The target is a DUF2691 domain-containing protein from Bacillaceae.

Target sequence: MIRGISFNIPNQYGSLLADILKPIDITKFNWHNTNEEAHIVIKRQLDKELFPETTNIMDGSALQNRITNNKYYVIFADLKAFPQGVRVHNIDTYKEFLDSECQLVLLIVDCVYTTIYCKNQEKLRLLYLNAQDNQFEDIQYITDENDERTRLSVW

Starting nanobody, numbered sequentially along the chain: QVKLEESGGGSVQAGGSLRLSCAASGHISSFNAMGWFRQVPGKEREGVARIYLVVGSTWYADSVRDRFTISQDNAKNTVYLQMNSLKLEDTAIYYCTLRGRGRRWSAGEGLVWGQGTQVTVSS

Predicted starting complex, target first:
Amino acid sequence: MIRGISFNIPNQYGSLLADILKPIDITKFNWHNTNEEAHIVIKRQLDKELFPETTNIMDGSALQNRITNNKYYVIFADLKAFPQGVRVHNIDTYKEFLDSECQLVLLIVDCVYTTIYCKNQEKLRLLYLNAQDNQFEDIQYITDENDERTRLSVW
Amino acid sequence: QVKLEESGGGSVQAGGSLRLSCAASGHISSFNAMGWFRQVPGKEREGVARIYLVVGSTWYADSVRDRFTISQDNAKNTVYLQMNSLKLEDTAIYYCTLRGRGRRWSAGEGLVWGQGTQVTVSS
């Protein structure tokens, strides 16, 4: 069973979250957004935070607008997608992910190292192909047999 | 081991300028950013400026934006903090830091700290 994918994004600023999530209709979910470090970039300087500190649950339309319409630098990202009408809550392990209504987890560590877990197998394949189209490096499937991660968190 | 040496602190009149230097030595390949914090006695350390070494992006606290500039000299493994238009409230001990892979800027065990250099701004 395929759990997810991992790959390395380029260590640069841009709209990489939108590029990564292109195959996913972000607007159909509410997003738990925690443990992030990302900044809007203006004239090569890190400006305001990409995600306001007071907002840890974000409507999918708001998320899409923010990650598509800005240039930013992502150091850490921890985004978890829940269907609309479902209570958003903490997910810390793969078992908790499976036992919850959460559908997708996106983790970015140190500007580069990216992991996506997703319950929908067809969307996983599209995310993999999208990573290839973006020329991301070291693209791999995460399976029941090879997954060594103990936490679904950037820590 | 990684070591940081700060220099360039001292006393200056309000409106003046100072340039701080921080030289890193040792095995630094596992670090992705350098920065400056400052501390007024009796208060918590606060972030002042950061530079992400690979991409060269910089971050500044609102209180120093447009007055302070952080820059790097990769050949010397050194970062600089140019401080212009100094104010009385800029008086503090300034600490250089290195941030390791997978670590946050919050005060924690993953940062390497310099010994600090005093900056005093007088009227």

All structures and outcomes here come from computed predictions, not from measurements.

## Round 1: position 102

Should the binder carry G to L at position 102, in CDR3, its predicted affinity will fall. Neither the starting design nor this variant docks reliably, so contacts cannot explain the drop. The starting sequence remains the working design.

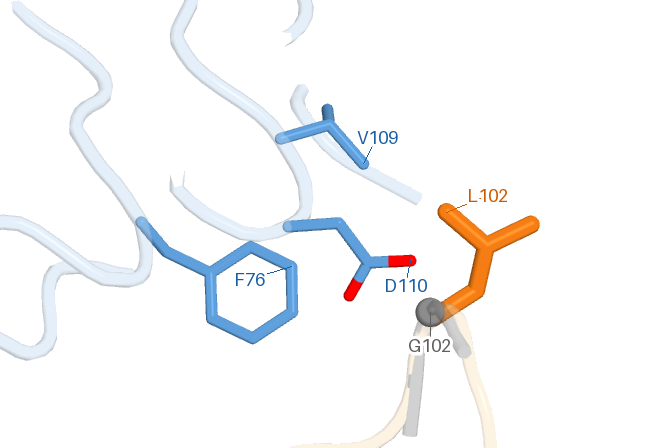
G to L at position 102 is shown with target F76, V109 and D110 (old side chains gray, new ones orange, target residues blue). Only one of the repeated predictions is pictured each time, with dashes for its possible hydrogen bonds; some don't hold up in repeat predictions, and the text doesn't count them.

## Round 2: position 99

R to S at position 99, also in CDR3, is likely a wash. Removing this positive charge leaves the binder's placement just as uncertain, and the mutation is not kept.

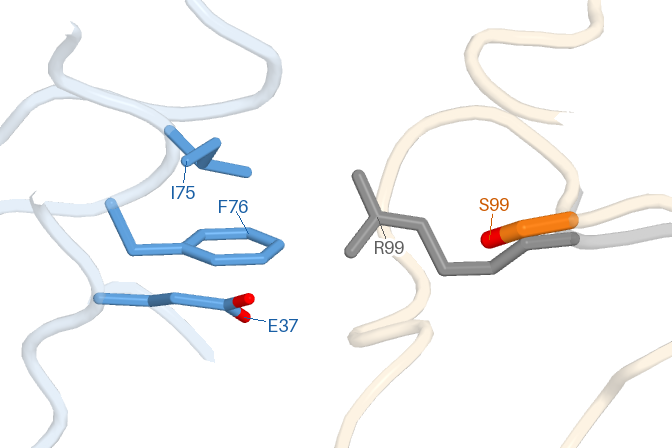
R to S at position 99 is shown with target E37, I75 and F76.

## Round 3: position 52

Once Y to F at position 52 is introduced, the nanobody becomes a weaker binder in the model. This CDR2 residue loses only its hydroxyl, but no trustworthy pose shows why that matters. Y52 stays.

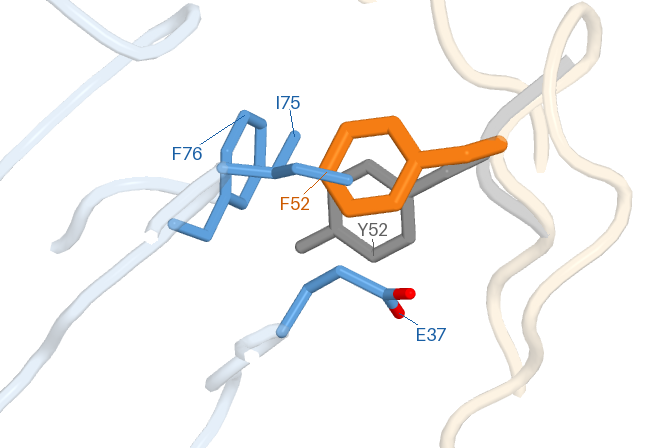
Y to F at position 52 is shown with target E37, I75 and F76, the old binder overlaid on the new pose.

## Round 4: position 52

Should the binder carry Y to L at position 52, its computed affinity will drop. Docking remains unresolved, although both substitutions hint that hydrophobicity alone cannot replace this tyrosine.

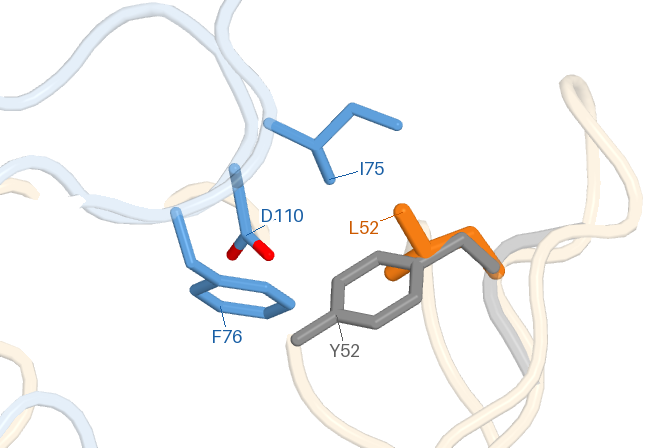
Y to L at position 52 is shown with target I75, F76 and D110, the old binder overlaid on the new pose.

## Round 5: positions 32, 55 and 102

Combining N to D at position 32, V to I at position 55 and G to E at position 102 is likely a setback. The mutations span all three CDRs and yield no dependable pose, so none can be singled out. The working design is unchanged.

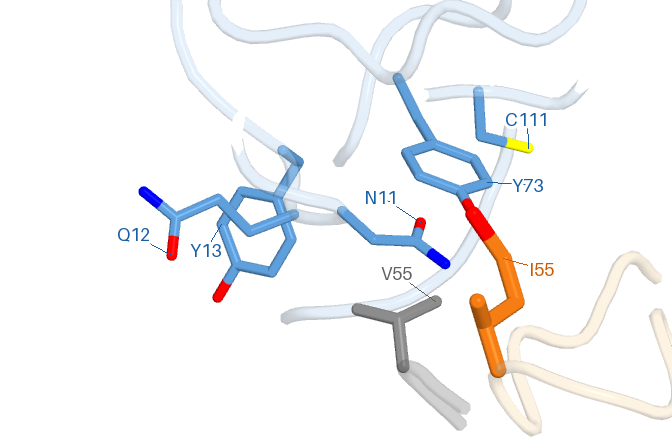
V to I at position 55 is shown with target N11, Q12, Y13, Y73 and C111.

## Round 6: position 58

Once T to P at position 58 is introduced, the nanobody becomes a far tighter binder by prediction. A credible pose emerges, with P58 resting against target Q45 and forming a backbone-to-backbone hydrogen bond with target L46. Proline restricts backbone motion, which may hold CDR2 in a shape suited to this pairing. This becomes the working design.

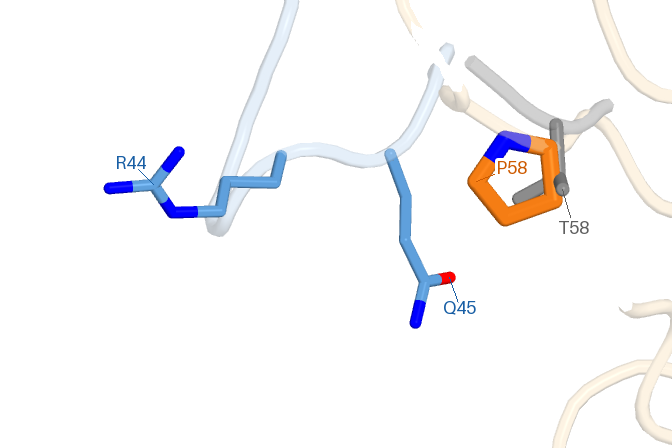
T to P at position 58 is shown with target R44 and Q45.

## Round 7: position 57

Should the binder carry S to L at position 57, its predicted affinity will rise sharply. Serine hydrogen-bonds to the backbone of target R44 and contacts L46. Leucine gives up that bond but nestles among target Y13, V41, R44, L46 and Y73. Covering this largely hydrophobic patch seems worth more than the polar contact. L57 joins the working design.

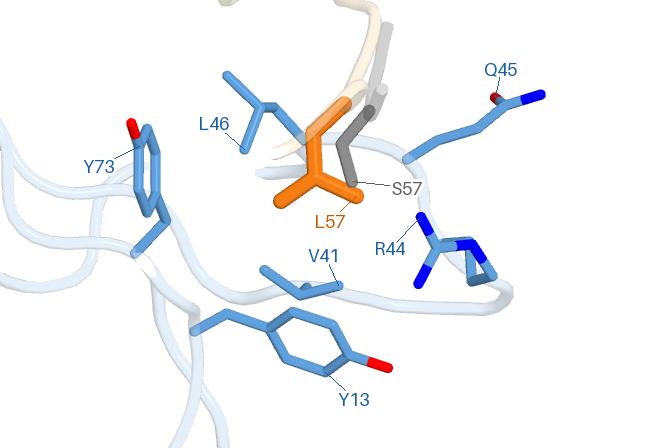
S to L at position 57 is shown with target Y13, V41, R44, Q45, L46 and Y73.

## Round 8: positions 52, 56 and 57

Combining Y to K at position 52, G to W at position 56 and L to V at position 57 is likely a major setback. In the working design, Y52 hydrogen-bonds to target E37 and lies against L46, Y73 and I75, G56 grazes R44, and L57 covers its patch. The variant no longer docks reliably. Added charge, added bulk and shorter reach could each contribute, and all are discarded.

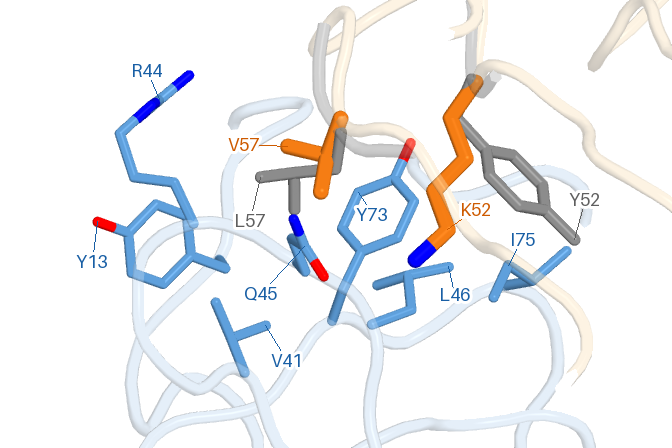
Y to K at position 52 and L to V at position 57 are overlaid on the earlier pose with target Y13, V41, R44, L46, Y73 and I75.

## Round 9: positions 32, 99 and 103

Once N to L at position 32, R to L at position 99 and R to Y at position 103 are introduced, the nanobody becomes a tighter binder in the model. In CDR1, L32 settles against target D110, which asparagine only brushed. In CDR3, Y103 gains a faint contact with target F76, and binder R104 now leans on that ring.

Meanwhile, target E37 loses its salt bridge to binder R99 and its hydrogen bond to binder Y52, and L99 finds no lasting partner. Better packing may outweigh these losses, but no mutation earns individual credit. All three enter the working design.

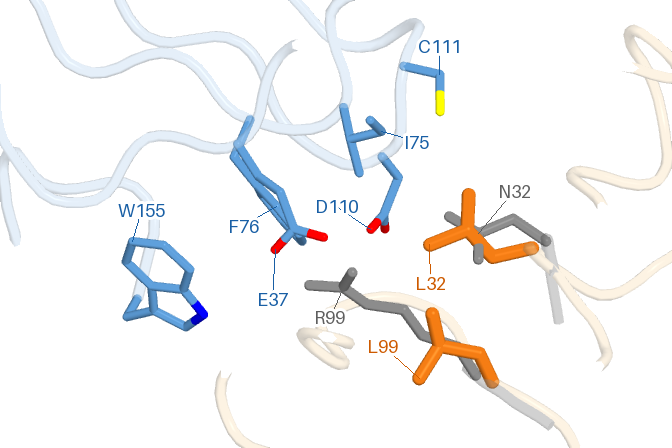
N to L at position 32 and R to L at position 99 are shown with target E37, I75, F76, D110, C111 and W155.

## Round 10: positions 50, 58 and 105

Should the binder carry R to N at position 50, P to N at position 58 and W to H at position 105, its predicted affinity will fall steeply. R50, in CDR2, forms a salt bridge with target E37 and a hydrogen bond with H39; the shorter, neutral asparagine makes neither. N58 keeps the backbone bond to target L46 but loses the packing against Q45. Position 105 skims target E37 either way, while binder R104 leaves F76. The CDR2 losses are plausible causes, and the set is rejected.

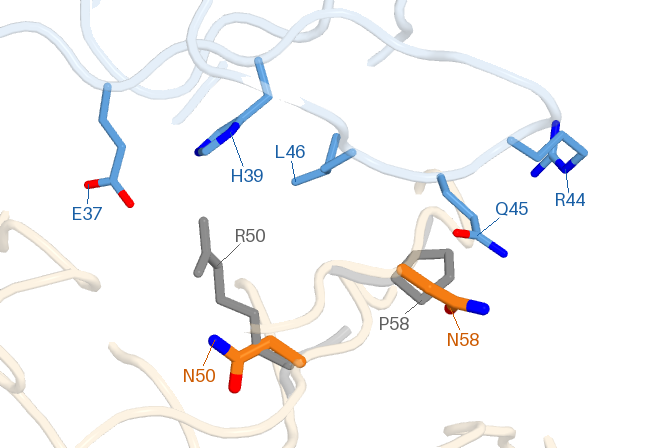
P to N at position 58 and R to N at position 50 are shown with target E37, H39, R44, Q45 and L46.

## Round 11: positions 50, 57 and 58

Combining R to T at position 50, L to M at position 57 and P to H at position 58 is likely a large setback. The bonds from position 50 to target E37 and H39 vanish again. M57 trades target Y73 for Q45, and H58 replaces packing against Q45 with a backbone hydrogen bond. Binder V55 also leaves target Q12. Since this round and the previous one both remove R50 and P58, their contributions cannot be separated. Both residues stay, as does L57.

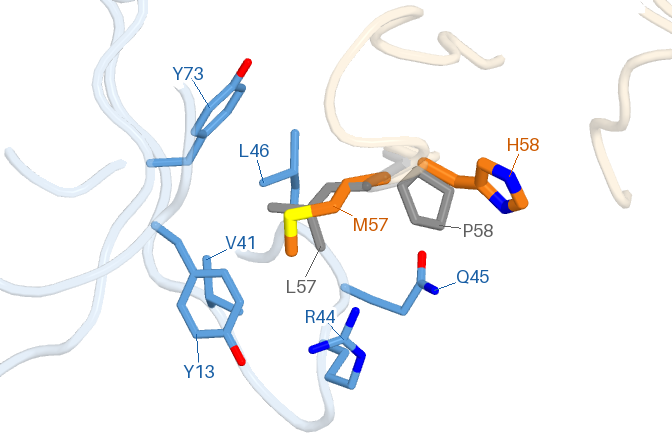
L to M at position 57 and P to H at position 58 are shown with target Y13, V41, R44, Q45, L46 and Y73.

## Round 12: positions 52, 58 and 106

Once Y to L at position 52, P to S at position 58 and S to P at position 106 are introduced, the nanobody is predicted to bind far more weakly. L52 retains target L46 and Y73 but misses I75. S58 adds a backbone bond to target R44 yet lets go of Q45, and position 106 shifts its slight contact from target E37 to H39. Binder L32 and G102 lose D110, and R50 loses H39, suggesting a widespread disturbance. Nothing is kept.

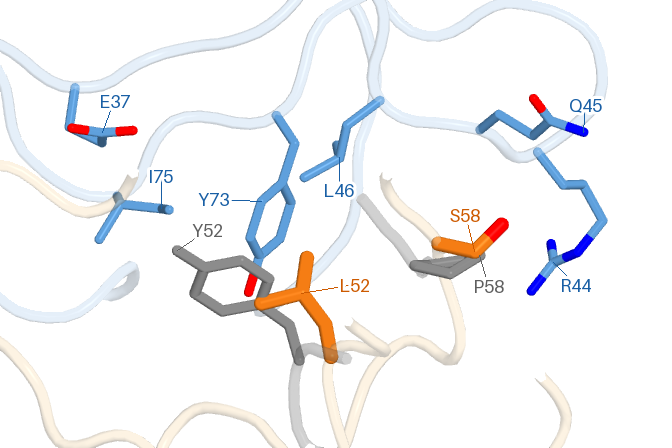
Y to L at position 52 and P to S at position 58 are shown with target E37, R44, Q45, L46, Y73 and I75.

## Round 13: positions 101, 103 and 104

Should the binder carry R to I at position 101, Y to K at position 103 and R to H at position 104, its modelled affinity will fall. I101 only grazes target D110, where arginine offered close contact and a complementary charge. K103 touches target F76 and D110 lightly, while H104 keeps W155 but exchanges F76 for N35 and V154. Binder Y52 regains its bond to E37, but R50 loses H39. A looser CDR3 fit may be responsible, and the working design stands.

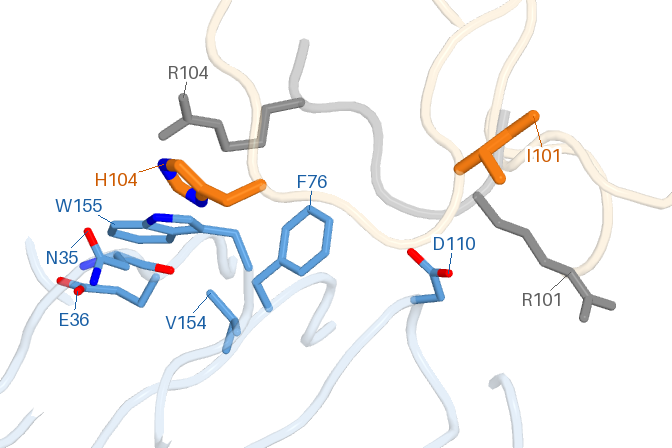
R to H at position 104 and R to I at position 101 are shown with target N35, F76, D110 and W155, the old binder overlaid on the new pose.

## Round 14: position 55

V to Y at position 55 is likely a severe setback. Valine fits against target Q12 and Y73 and makes a backbone hydrogen bond with R44. Tyrosine keeps that packing and adds Y13, but the bond disappears. Binder L57 also loses target V41, and L32 loses D110. The larger ring probably displaces the binder, which new contacts at target E36 and E37 fail to offset. V55 stays.

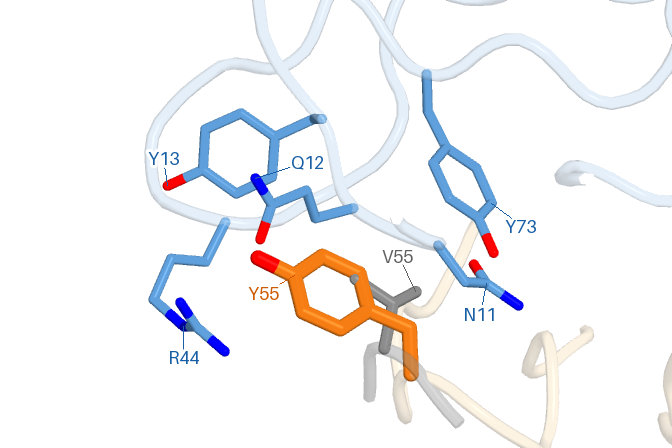
V to Y at position 55 is shown with target N11, Q12, Y13, R44 and Y73.

## Round 15: position 57

Once L to A at position 57 is introduced, the nanobody becomes a weaker binder by prediction. Alanine reaches only target L46, giving up Y13, V41, R44 and Y73, although binder V55 picks up Y13. Together with the serine result, this suggests that the patch needs a sizeable hydrophobic side chain. L57 is retained.

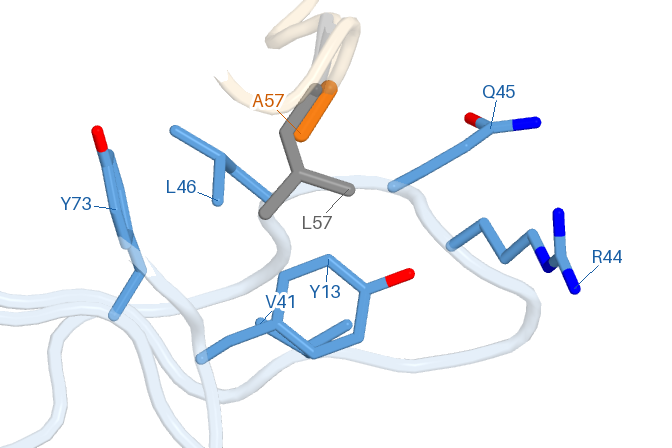
L to A at position 57 is shown with target Y13, V41, R44, Q45, L46 and Y73.

## Round 16: positions 52, 54 and 102

Should the binder carry Y to G at position 52, V to E at position 54 and G to D at position 102, its predicted affinity will drop sharply. G52 abandons target L46, Y73 and I75. E54 stays against target N11 and adds a hydrogen bond. D102 loses glycine's backbone bond to target D110, perhaps through crowding or charge repulsion, and merely brushes F76. Binder R50 also loses H39, and V55 loses Q12. The blame cannot be divided, and the set is dropped.

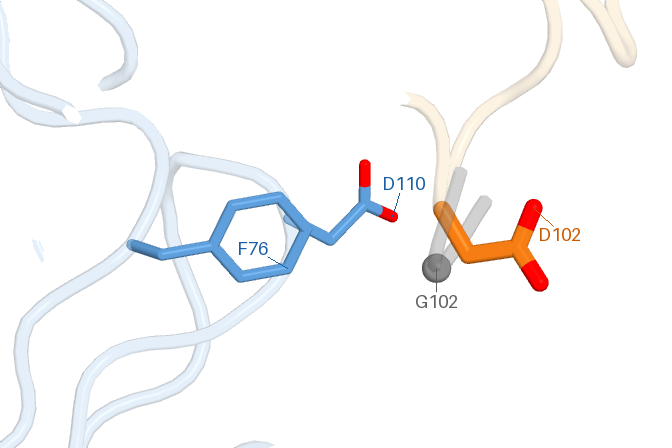
G to D at position 102 is shown with target F76 and D110.

## What the target wants

The best design overall comes from round 9. It carries L32, L57, P58, L99 and Y103, docks convincingly and is predicted to bind far better than the start.

Final sequence: QVKLEESGGGSVQAGGSLRLSCAASGHISSFLAMGWFRQVPGKEREGVARIYLVVGLPWYADSVRDRFTISQDNAKNTVYLQMNSLKLEDTAIYYCTLLGRGYRWSAGEGLVWGQGTQVTVSS

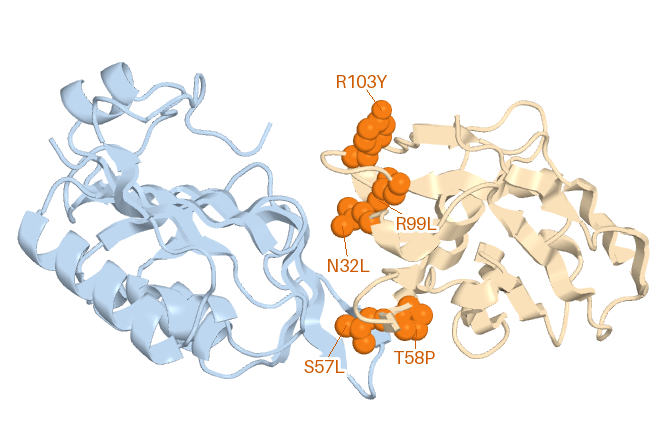
The final complex shows the target in pale blue, the binder in pale orange and the mutated side chains as orange spheres.

The predictions favor an interface led by CDR2. The clearest preferences are leucine at 57, covering the hydrophobic patch around target Y13, V41, L46 and Y73, and rigid proline at 58, beside Q45 and L46. They also favor compact valine at 55, tyrosine at 52 against target L46, Y73 and I75, and, less certainly, arginine at 50 for E37 and H39.

Around this core, binder V54, W59 and framework Y60 rest against target N11, L46 and Q45, respectively. Binder L32, R101 and the backbone of G102 meet target D110, while R104 lies against F76 and W155.

The predictions argue against small residues at 57, a bulky ring at 55, and replacing Y52 or G102. Every combination that removes R50 or P58 also fares much worse, even when it adds hydrogen bonds elsewhere.